# Designing an antibody Fv against a helix-turn-helix DNA binding domain protein

Target sequence: MVNAAGTAKIRRIAGLRTNKQFADTVGVDPATVSRILAGKTTPGARYIAGCIQAFGLDCFEDLFTVTSSEQDVVA

Starting Fv, with heavy (HC) and light (LC) chains each numbered sequentially: VH: EVQLVESGGGLVQPGGSLRLSCAASGFNFPFSYMSWVRQAPGKGPEWVANISPFGSATHYVDSVKGRFTISRDNAKNSLYLQMNSLRAEDTAVYYCARVSGETGKFGYWGQGTLVTVSS VL: DIQMTQSPSSLSASVGDRVTVTCRASEFISNGLNWYQQKPGKAPKVLIYAASNLQSGVPSRFSGSGSGTDFTLTISSLQPEDFATYYCQQGYRRPLTFGQGTKLEIK

The predicted pose of the binder on its target:
């Protein structure tokens, strides 16, 4: 699940003001970003991997809400 | 050069409170997973708490849950530990550390600040 | 919780010796094991991460090996500055836990 508040915080710091800028950074199309952030589509593997590549694994728990969050980030 | 500088340690009575601060510089603090690690005299280190880069996730060792609160202010490049209901067993040197979410390593440590909980 | 047991608790060695310290996890931790050096009055310093990766700036005489539950830190030729306490730490699952330490003393 996407953490919309955490995603917004990261976008502010990284200077990714538009969905197009965020999409380009993460490596998905802007329409997909728009639908995911609006809660209309769940994030797929490409979106998740792109976020990790762009922002690092450390930010995973700021970007996503998971039922077993300890499994992906040991910190 | 990476620097982590802790402050706020001191002598406090059981049941008291203390707030630790850590000033960070020389790395991308807002995008770093941060930790407090403590070490009692003559003992090995003990992980205390972690906080995600933007504060969405916090984790605590069971012995401090409900008593300690980790927080951060990314605008000030600062990490904090609020310690309430202190006990003698909380006596330790408290280190601010950068922790890797990938490996769980504590790659950078401050000099530590001493907390003594005694009557 | 994953308990980390180090062996030996202390040892004496001479400059130039090859030194081995072991660490055992109470559960499988894959390669999720980190090693630290700590000198009196100082913070720990990471030496090895993910079982076998040498931290930048750490001399090549330090090496790590192992996987699963049994791990080893090796110092190939002991130097005067290597007398310290060594800790292992698992980075596999919270709570992150350390071994009790191995004190390496000059003979």
């Amino acid at each position: 699940m996407v953490n919309a508040a955490g995603t917004a915080k990261i976008r502010r710091i990284a200077g990714l003001r538009t969905n197009k800028q965020f999409a380009d950074t993460v490596g998905v199309d802007p329409a997909t970003v728009s639908r995911i952030l609006a809660g209309k589509t769940t994030p797929g593997a490409r979106y998740i991997a792109g976020c990790i590549q762009a922002f690092g694994l450390d930010c995973f728990e700021d970007l996503f809400t998971v039922t077993s969050s300890e499994q992906d980030v040991v910190a | 050069e990476v620097q982590l500088v802790e402050s706020g340690g001191g002598l406090v009575q059981p049941g008291g409170s203390l707030r630790l601060s850590c000033a960070a510089s020389g790395f991308n603090f807002p995008f770093s997973y941060m930790s407090w690690v403590r070490q009692a005299p003559g003992k090995g280190p003990e992980w205390v708490a972690n906080i995600s880069p933007f504060g969405s996730a916090t984790h605590y060792v069971d012995s401090v849950k409900g008593r300690f609160t980790i927080s951060r202010d990314n605008a000030k490049n600062s990490l904090y530990l609020q310690m309430n209901s202190l006990r003698a067993e909380d006596t330790a040197v408290y280190y601010c550390a950068r922790v890797s979410g990938e490996t769980g390593k504590f790659g950078y440590w401050g000099q530590g600040t001493l907390v003594t909980v005694s009557s | 919780d994953i308990q980390m047991t180090q062996s030996p608790s202390s040892l004496s060695a001479s400059v130039g010796d090859r030194v081995t310290v072991t660490c055992r996890a109470s559960e499988f931790i894959s390669n999720g094991l980190n090693w630290y050096q700590q000198k009196p009055g100082k913070a720990p310093k990471v030496l090895i991460y993910a079982a076998s990766n040498l931290q930048s700036g750490v001399p090549s005489r330090f090496s790590g090996s192992g996987s699963g539950t049994d791990f080893t830190l090796t110092i190939s030729s002991l130097q005067p500055e290597d007398f310290a306490t060594y800790y292992c730490q698992q980075g596999y699952r919270r709570p992150l836990t350390f071994g009790q330490g191995t004190k390496l003393e000059i003979k």

All structures and binding effects here were computed, and only experiments could confirm them.

## HC F54Y

Substituting tyrosine for HC Phe54 in CDR-H2 reduced predicted binding. Neither the starting design nor this hydroxyl-bearing variant had a reliable pose, so contacts could not explain the difference.

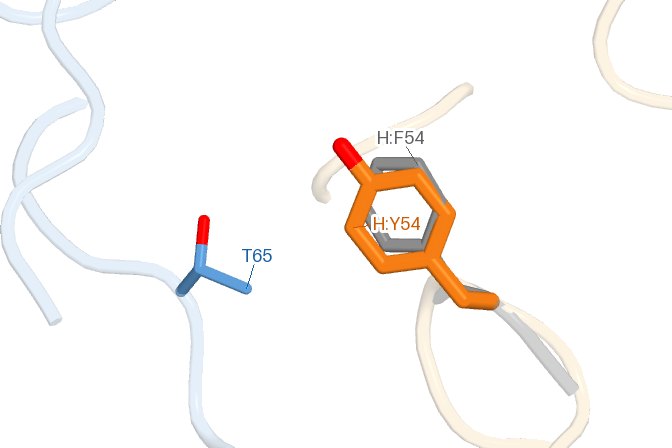
HC F54Y near target Thr65, with the old binder overlaid on the new pose; close-ups show the old side chain gray, the new one orange and target residues blue. The close-ups each come from a single predicted structure, whose polar contacts are dashed; the text follows the consensus of the predictions, so the two can differ.

## HC F31Y

The same substitution at HC Phe31, in CDR-H1, was expected to hurt. The ring became more polar, but its placement on the target remained uncertain.

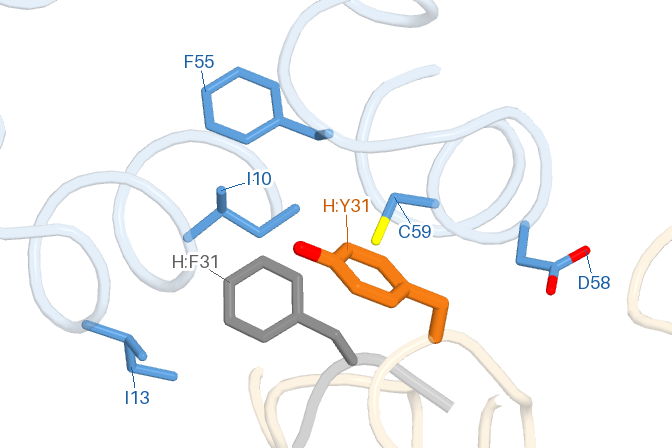
HC F31Y with target Ile10, Ile13, Phe55, Asp58 and Cys59.

## HC G55L

With leucine replacing HC Gly55, predicted binding fell. Glycine permits backbone angles that leucine disfavors, which may have mattered in CDR-H2, though there was no trustworthy pose to check. The starting design remained the running best.

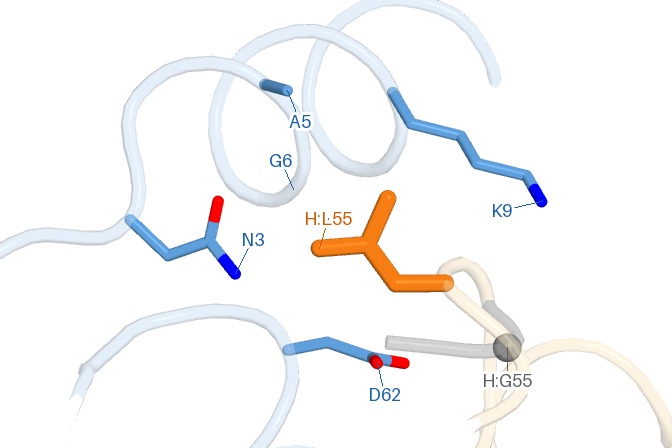
HC G55L with target Asn3, Ala5, Gly6, Lys9 and Asp62.

## HC G104R

Arginine in place of HC Gly104 in CDR-H3 improved predicted binding and became the running best. The complex now had a credible pose, yet the arginine only grazed Val74 in a target loop. That hardly explained the gain, which may have come indirectly from the shape or charge of CDR-H3.

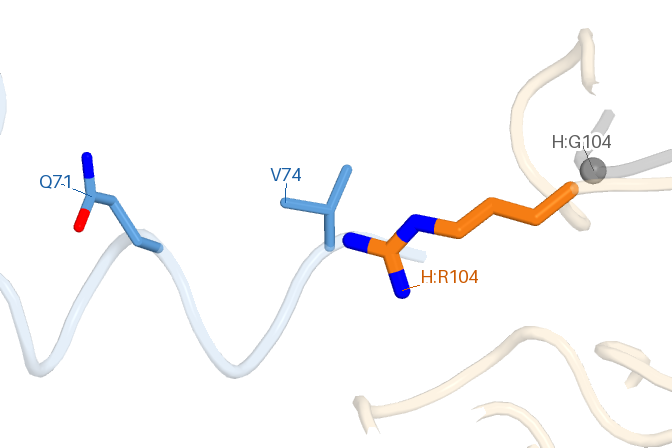
HC G104R with target Gln71 and Val74.

## HC S52N

Changing HC Ser52 in CDR-H2 to asparagine was expected to hurt badly. The serine had hydrogen-bonded to target Asp62, whereas the variant could not be placed reliably. Perhaps the larger amide did not fit where the hydroxyl had.

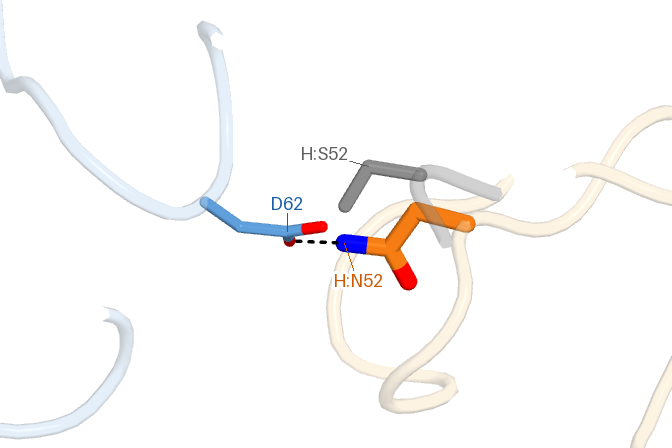
HC S52N with target Asp62.

## HC P53F

Next door, HC P53F sharply reduced predicted binding. The proline had rested against target Asp58 and Cys59, and phenylalanine left the pose uncertain. Added bulk and the loss of proline's backbone restraint were both plausible causes.

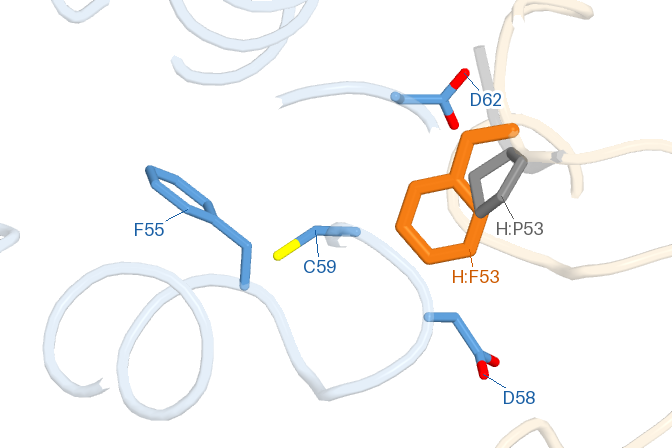
HC P53F with target Phe55, Asp58, Cys59 and Asp62.

## HC R104F

Predicted binding dropped when HC Arg104 became phenylalanine. The glancing contact with target Val74 gave way to no consistent contact at all. Since arginine outdid both glycine and phenylalanine, its charge or flexible reach probably mattered more than bulk.

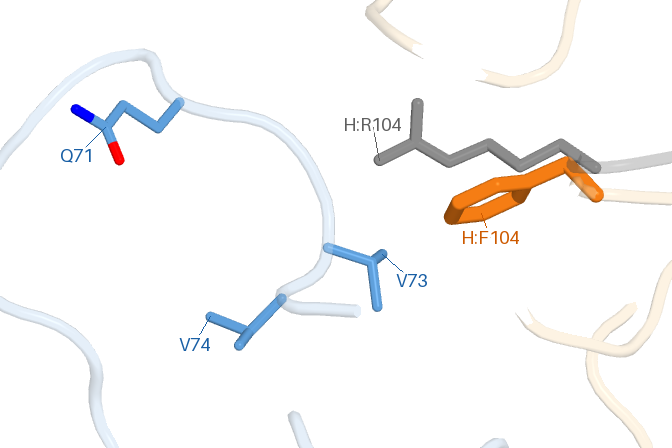
HC R104F with target Gln71, Val73 and Val74.

## HC G101Y

HC G101Y, in CDR-H3, greatly improved predicted binding. Glycine had only brushed target Asp58. Tyrosine lay against Leu57, Asp58, Phe60 and Glu61 on a target helix and made a backbone hydrogen bond with Asp58. Its broad ring apparently covered unused surface, outweighing a contact lost between HC Phe54 and target Cys59. This variant, which retained HC Arg104, became the running best.

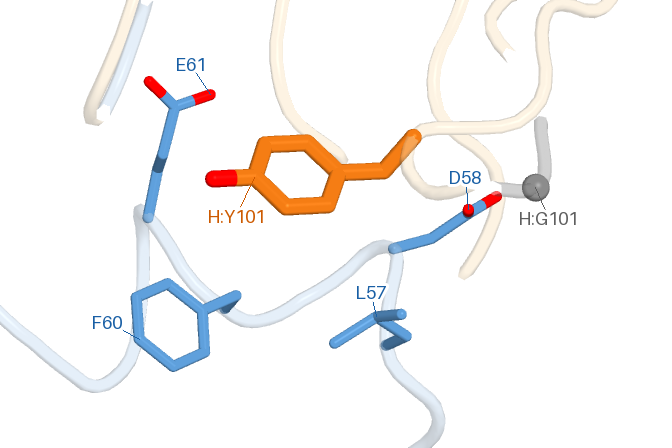
HC G101Y with target Leu57, Asp58, Phe60 and Glu61, the old binder overlaid on the new pose.

## HC F54P

Proline at HC Phe54 caused a steep fall in predicted binding. Phenylalanine had contacted target Lys9, Ile10, Ile13 and Asp62, with a backbone hydrogen bond to Asp62. Proline, shorter and lacking an amide hydrogen, lost that bond and the Ile13 contact.

The neighbors shifted too. HC Ser56 met target Lys9 but lost its hydrogen bond to Asn3 and its backbone bond to Asp62, while HC Phe31 traded target Cys59 for Ala14. The loop's whole hydrogen-bond network seemed disturbed.

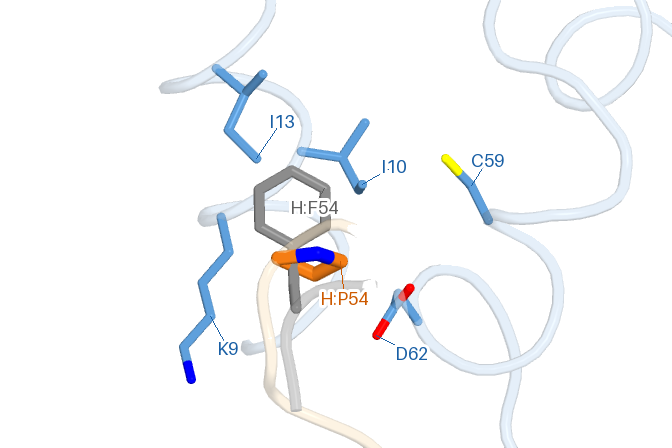
HC F54P with target Lys9, Ile10, Ile13, Cys59 and Asp62.

## HC Y101E

Replacing HC Tyr101 with glutamate reduced predicted binding. The packing and backbone bond at target Asp58 survived, but contacts with Leu57, Phe60 and Glu61 went, and the new carboxylate sat near the like-charged Glu61. LC Arg94 gained a salt bridge to that target residue, evidently too little to compensate. Together with glycine, this suggested that the site preferred a large, uncharged side chain.

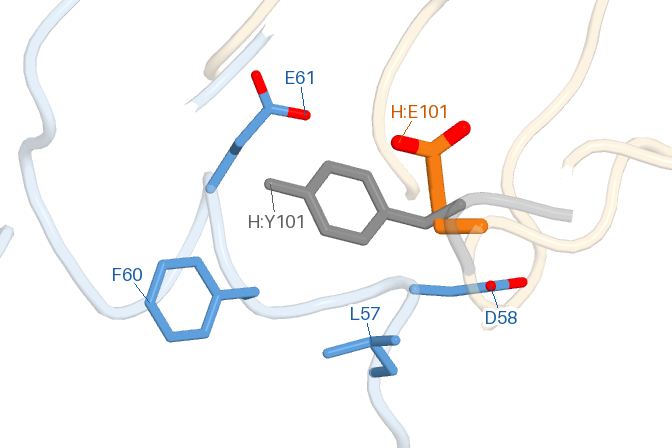
HC Y101E with target Leu57, Asp58, Phe60 and Glu61.

## HC F31M

Methionine at HC Phe31 was expected to hurt. The ring had spanned a hydrophobic patch formed by target Ile10, Ile13, Phe55 and Cys59, and methionine reached only the last two. With the earlier tyrosine result, this pointed to a site that wanted both breadth and a nonpolar edge.

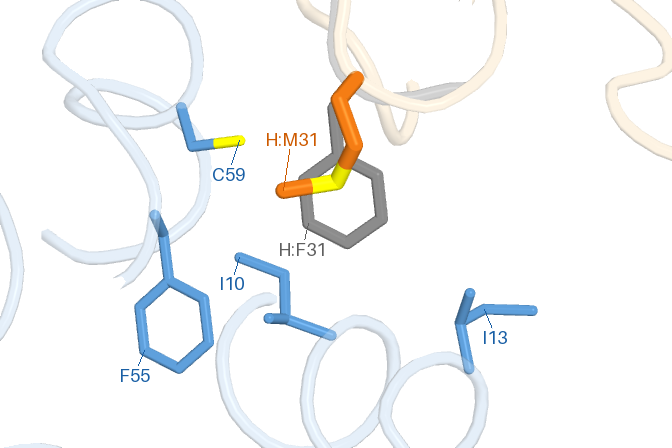
HC F31M with target Ile10, Ile13, Phe55 and Cys59.

## HC S56D

Predicted binding was much reduced by HC S56D in CDR-H2. The serine had hydrogen-bonded to target Asn3 and nestled against Asp62, bonding to it through both side chain and backbone. With aspartate there was no dependable pose, probably because a hydrogen-bond donor beside Asp62 had become a repelling negative charge.

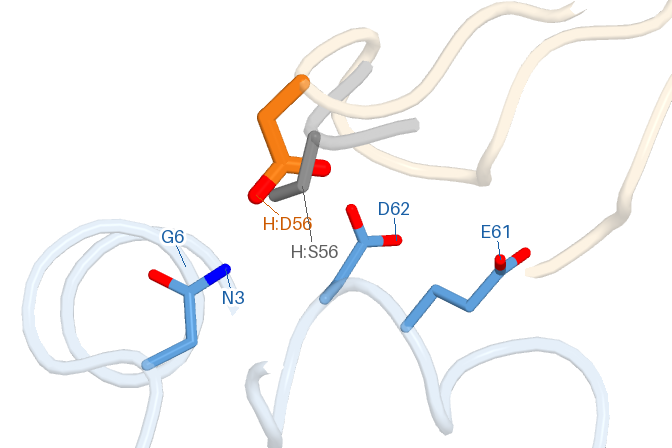
HC S56D with target Asn3, Gly6, Glu61 and Asp62, the variant overlaid on the earlier design's pose.

## HC F54M

Methionine at HC Phe54 improved predicted binding. It kept the contacts with target Lys9, Ile10, Ile13 and Asp62, preserved the backbone hydrogen bond to Asp62, and added another with Lys9. A flexible nonpolar chain may have let the loop settle better than an aromatic ring or proline did. The substitution joined HC Tyr101 and HC Arg104 in the running best.

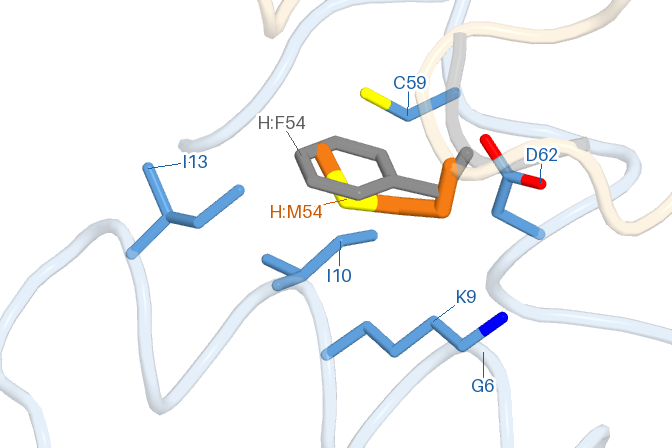
HC F54M with target Gly6, Lys9, Ile10, Ile13, Cys59 and Asp62.

## HC S52N with Tyr101 and Met54

On this background, HC S52N again cut predicted binding severely. Asparagine kept the serine's hydrogen bond to target Asp62, but HC Ser56 lost its bond to Asn3 along with its packing and backbone bond at Asp62. The larger residue seemed to preserve its own interaction at its neighbor's expense.

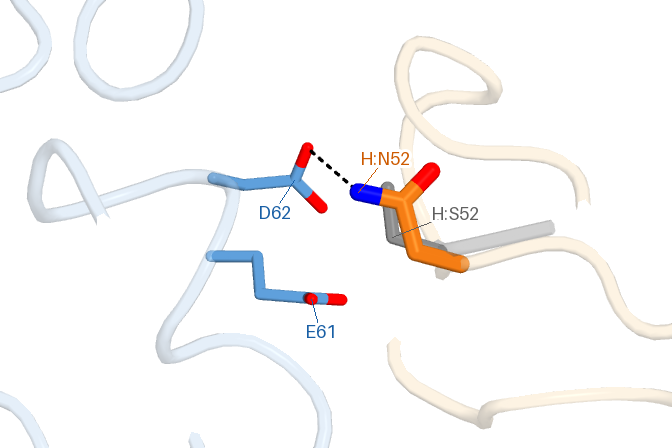
HC S52N with target Glu61 and Asp62.

## HC E102R

Reversing a CDR-H3 charge with HC E102R left predicted binding essentially unchanged. Both side chains leaned on target Leu57, presumably through their aliphatic stems, which would make the charge unimportant. The running best kept its glutamate.

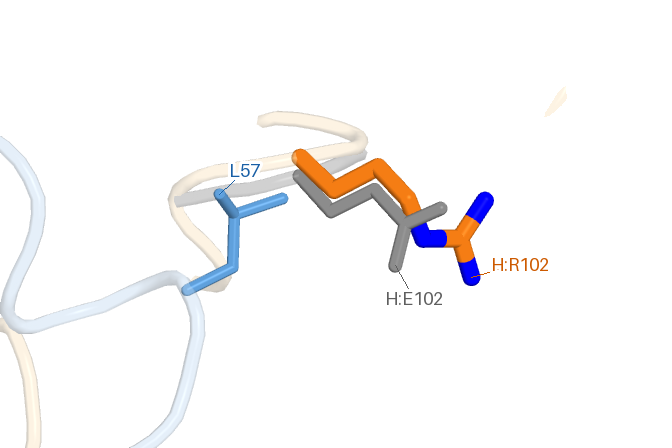
HC E102R with target Leu57.

## The overall best design

The best design carried HC F54M, G101Y and G104R. It had a confidently modelled interface and far better predicted binding than the start.

Final sequence: VH: EVQLVESGGGLVQPGGSLRLSCAASGFNFPFSYMSWVRQAPGKGPEWVANISPMGSATHYVDSVKGRFTISRDNAKNSLYLQMNSLRAEDTAVYYCARVSYETRKFGYWGQGTLVTVSS VL: DIQMTQSPSSLSASVGDRVTVTCRASEFISNGLNWYQQKPGKAPKVLIYAASNLQSGVPSRFSGSGSGTDFTLTISSLQPEDFATYYCQQGYRRPLTFGQGTKLEIK

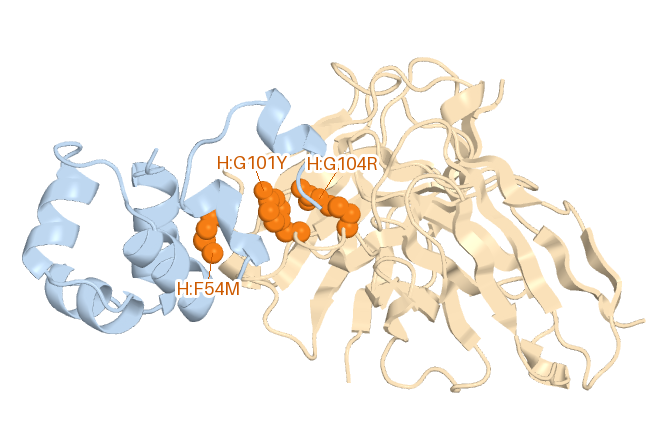
The final complex, with the target pale blue, the binder pale orange and side chains differing from the start as orange spheres.

## What this target wanted from a binder

The predictions favored nonpolar cover for the target's helical surface around Ile10, Ile13, Phe55 and Cys59. That meant a phenylalanine ring at HC 31, flexible methionine at HC 54 and compact proline at HC 53. The neighboring Leu57 and Phe60 were best served by a broad tyrosine at HC 101.

The acidic target residues favored neutral hydrogen-bond partners. Small serines at HC 52 and 56 and the backbone of HC Met54 engaged Asp62, while HC Tyr33 and His59 bonded to Glu61. LC Arg93 and Arg94 met target Asp72, the latter through a salt bridge, although none of these last four binder residues was varied. Arginine was preferred at HC 104 despite making no contact in the final model, and HC 102 tolerated either charge.

The models argued against acidic side chains facing target Glu61 or Asp62, extra bulk at HC 52, 53 or 55, tyrosine at HC 31 or 54, and a proline at HC 54 that cost the loop its backbone bonds to Asp62.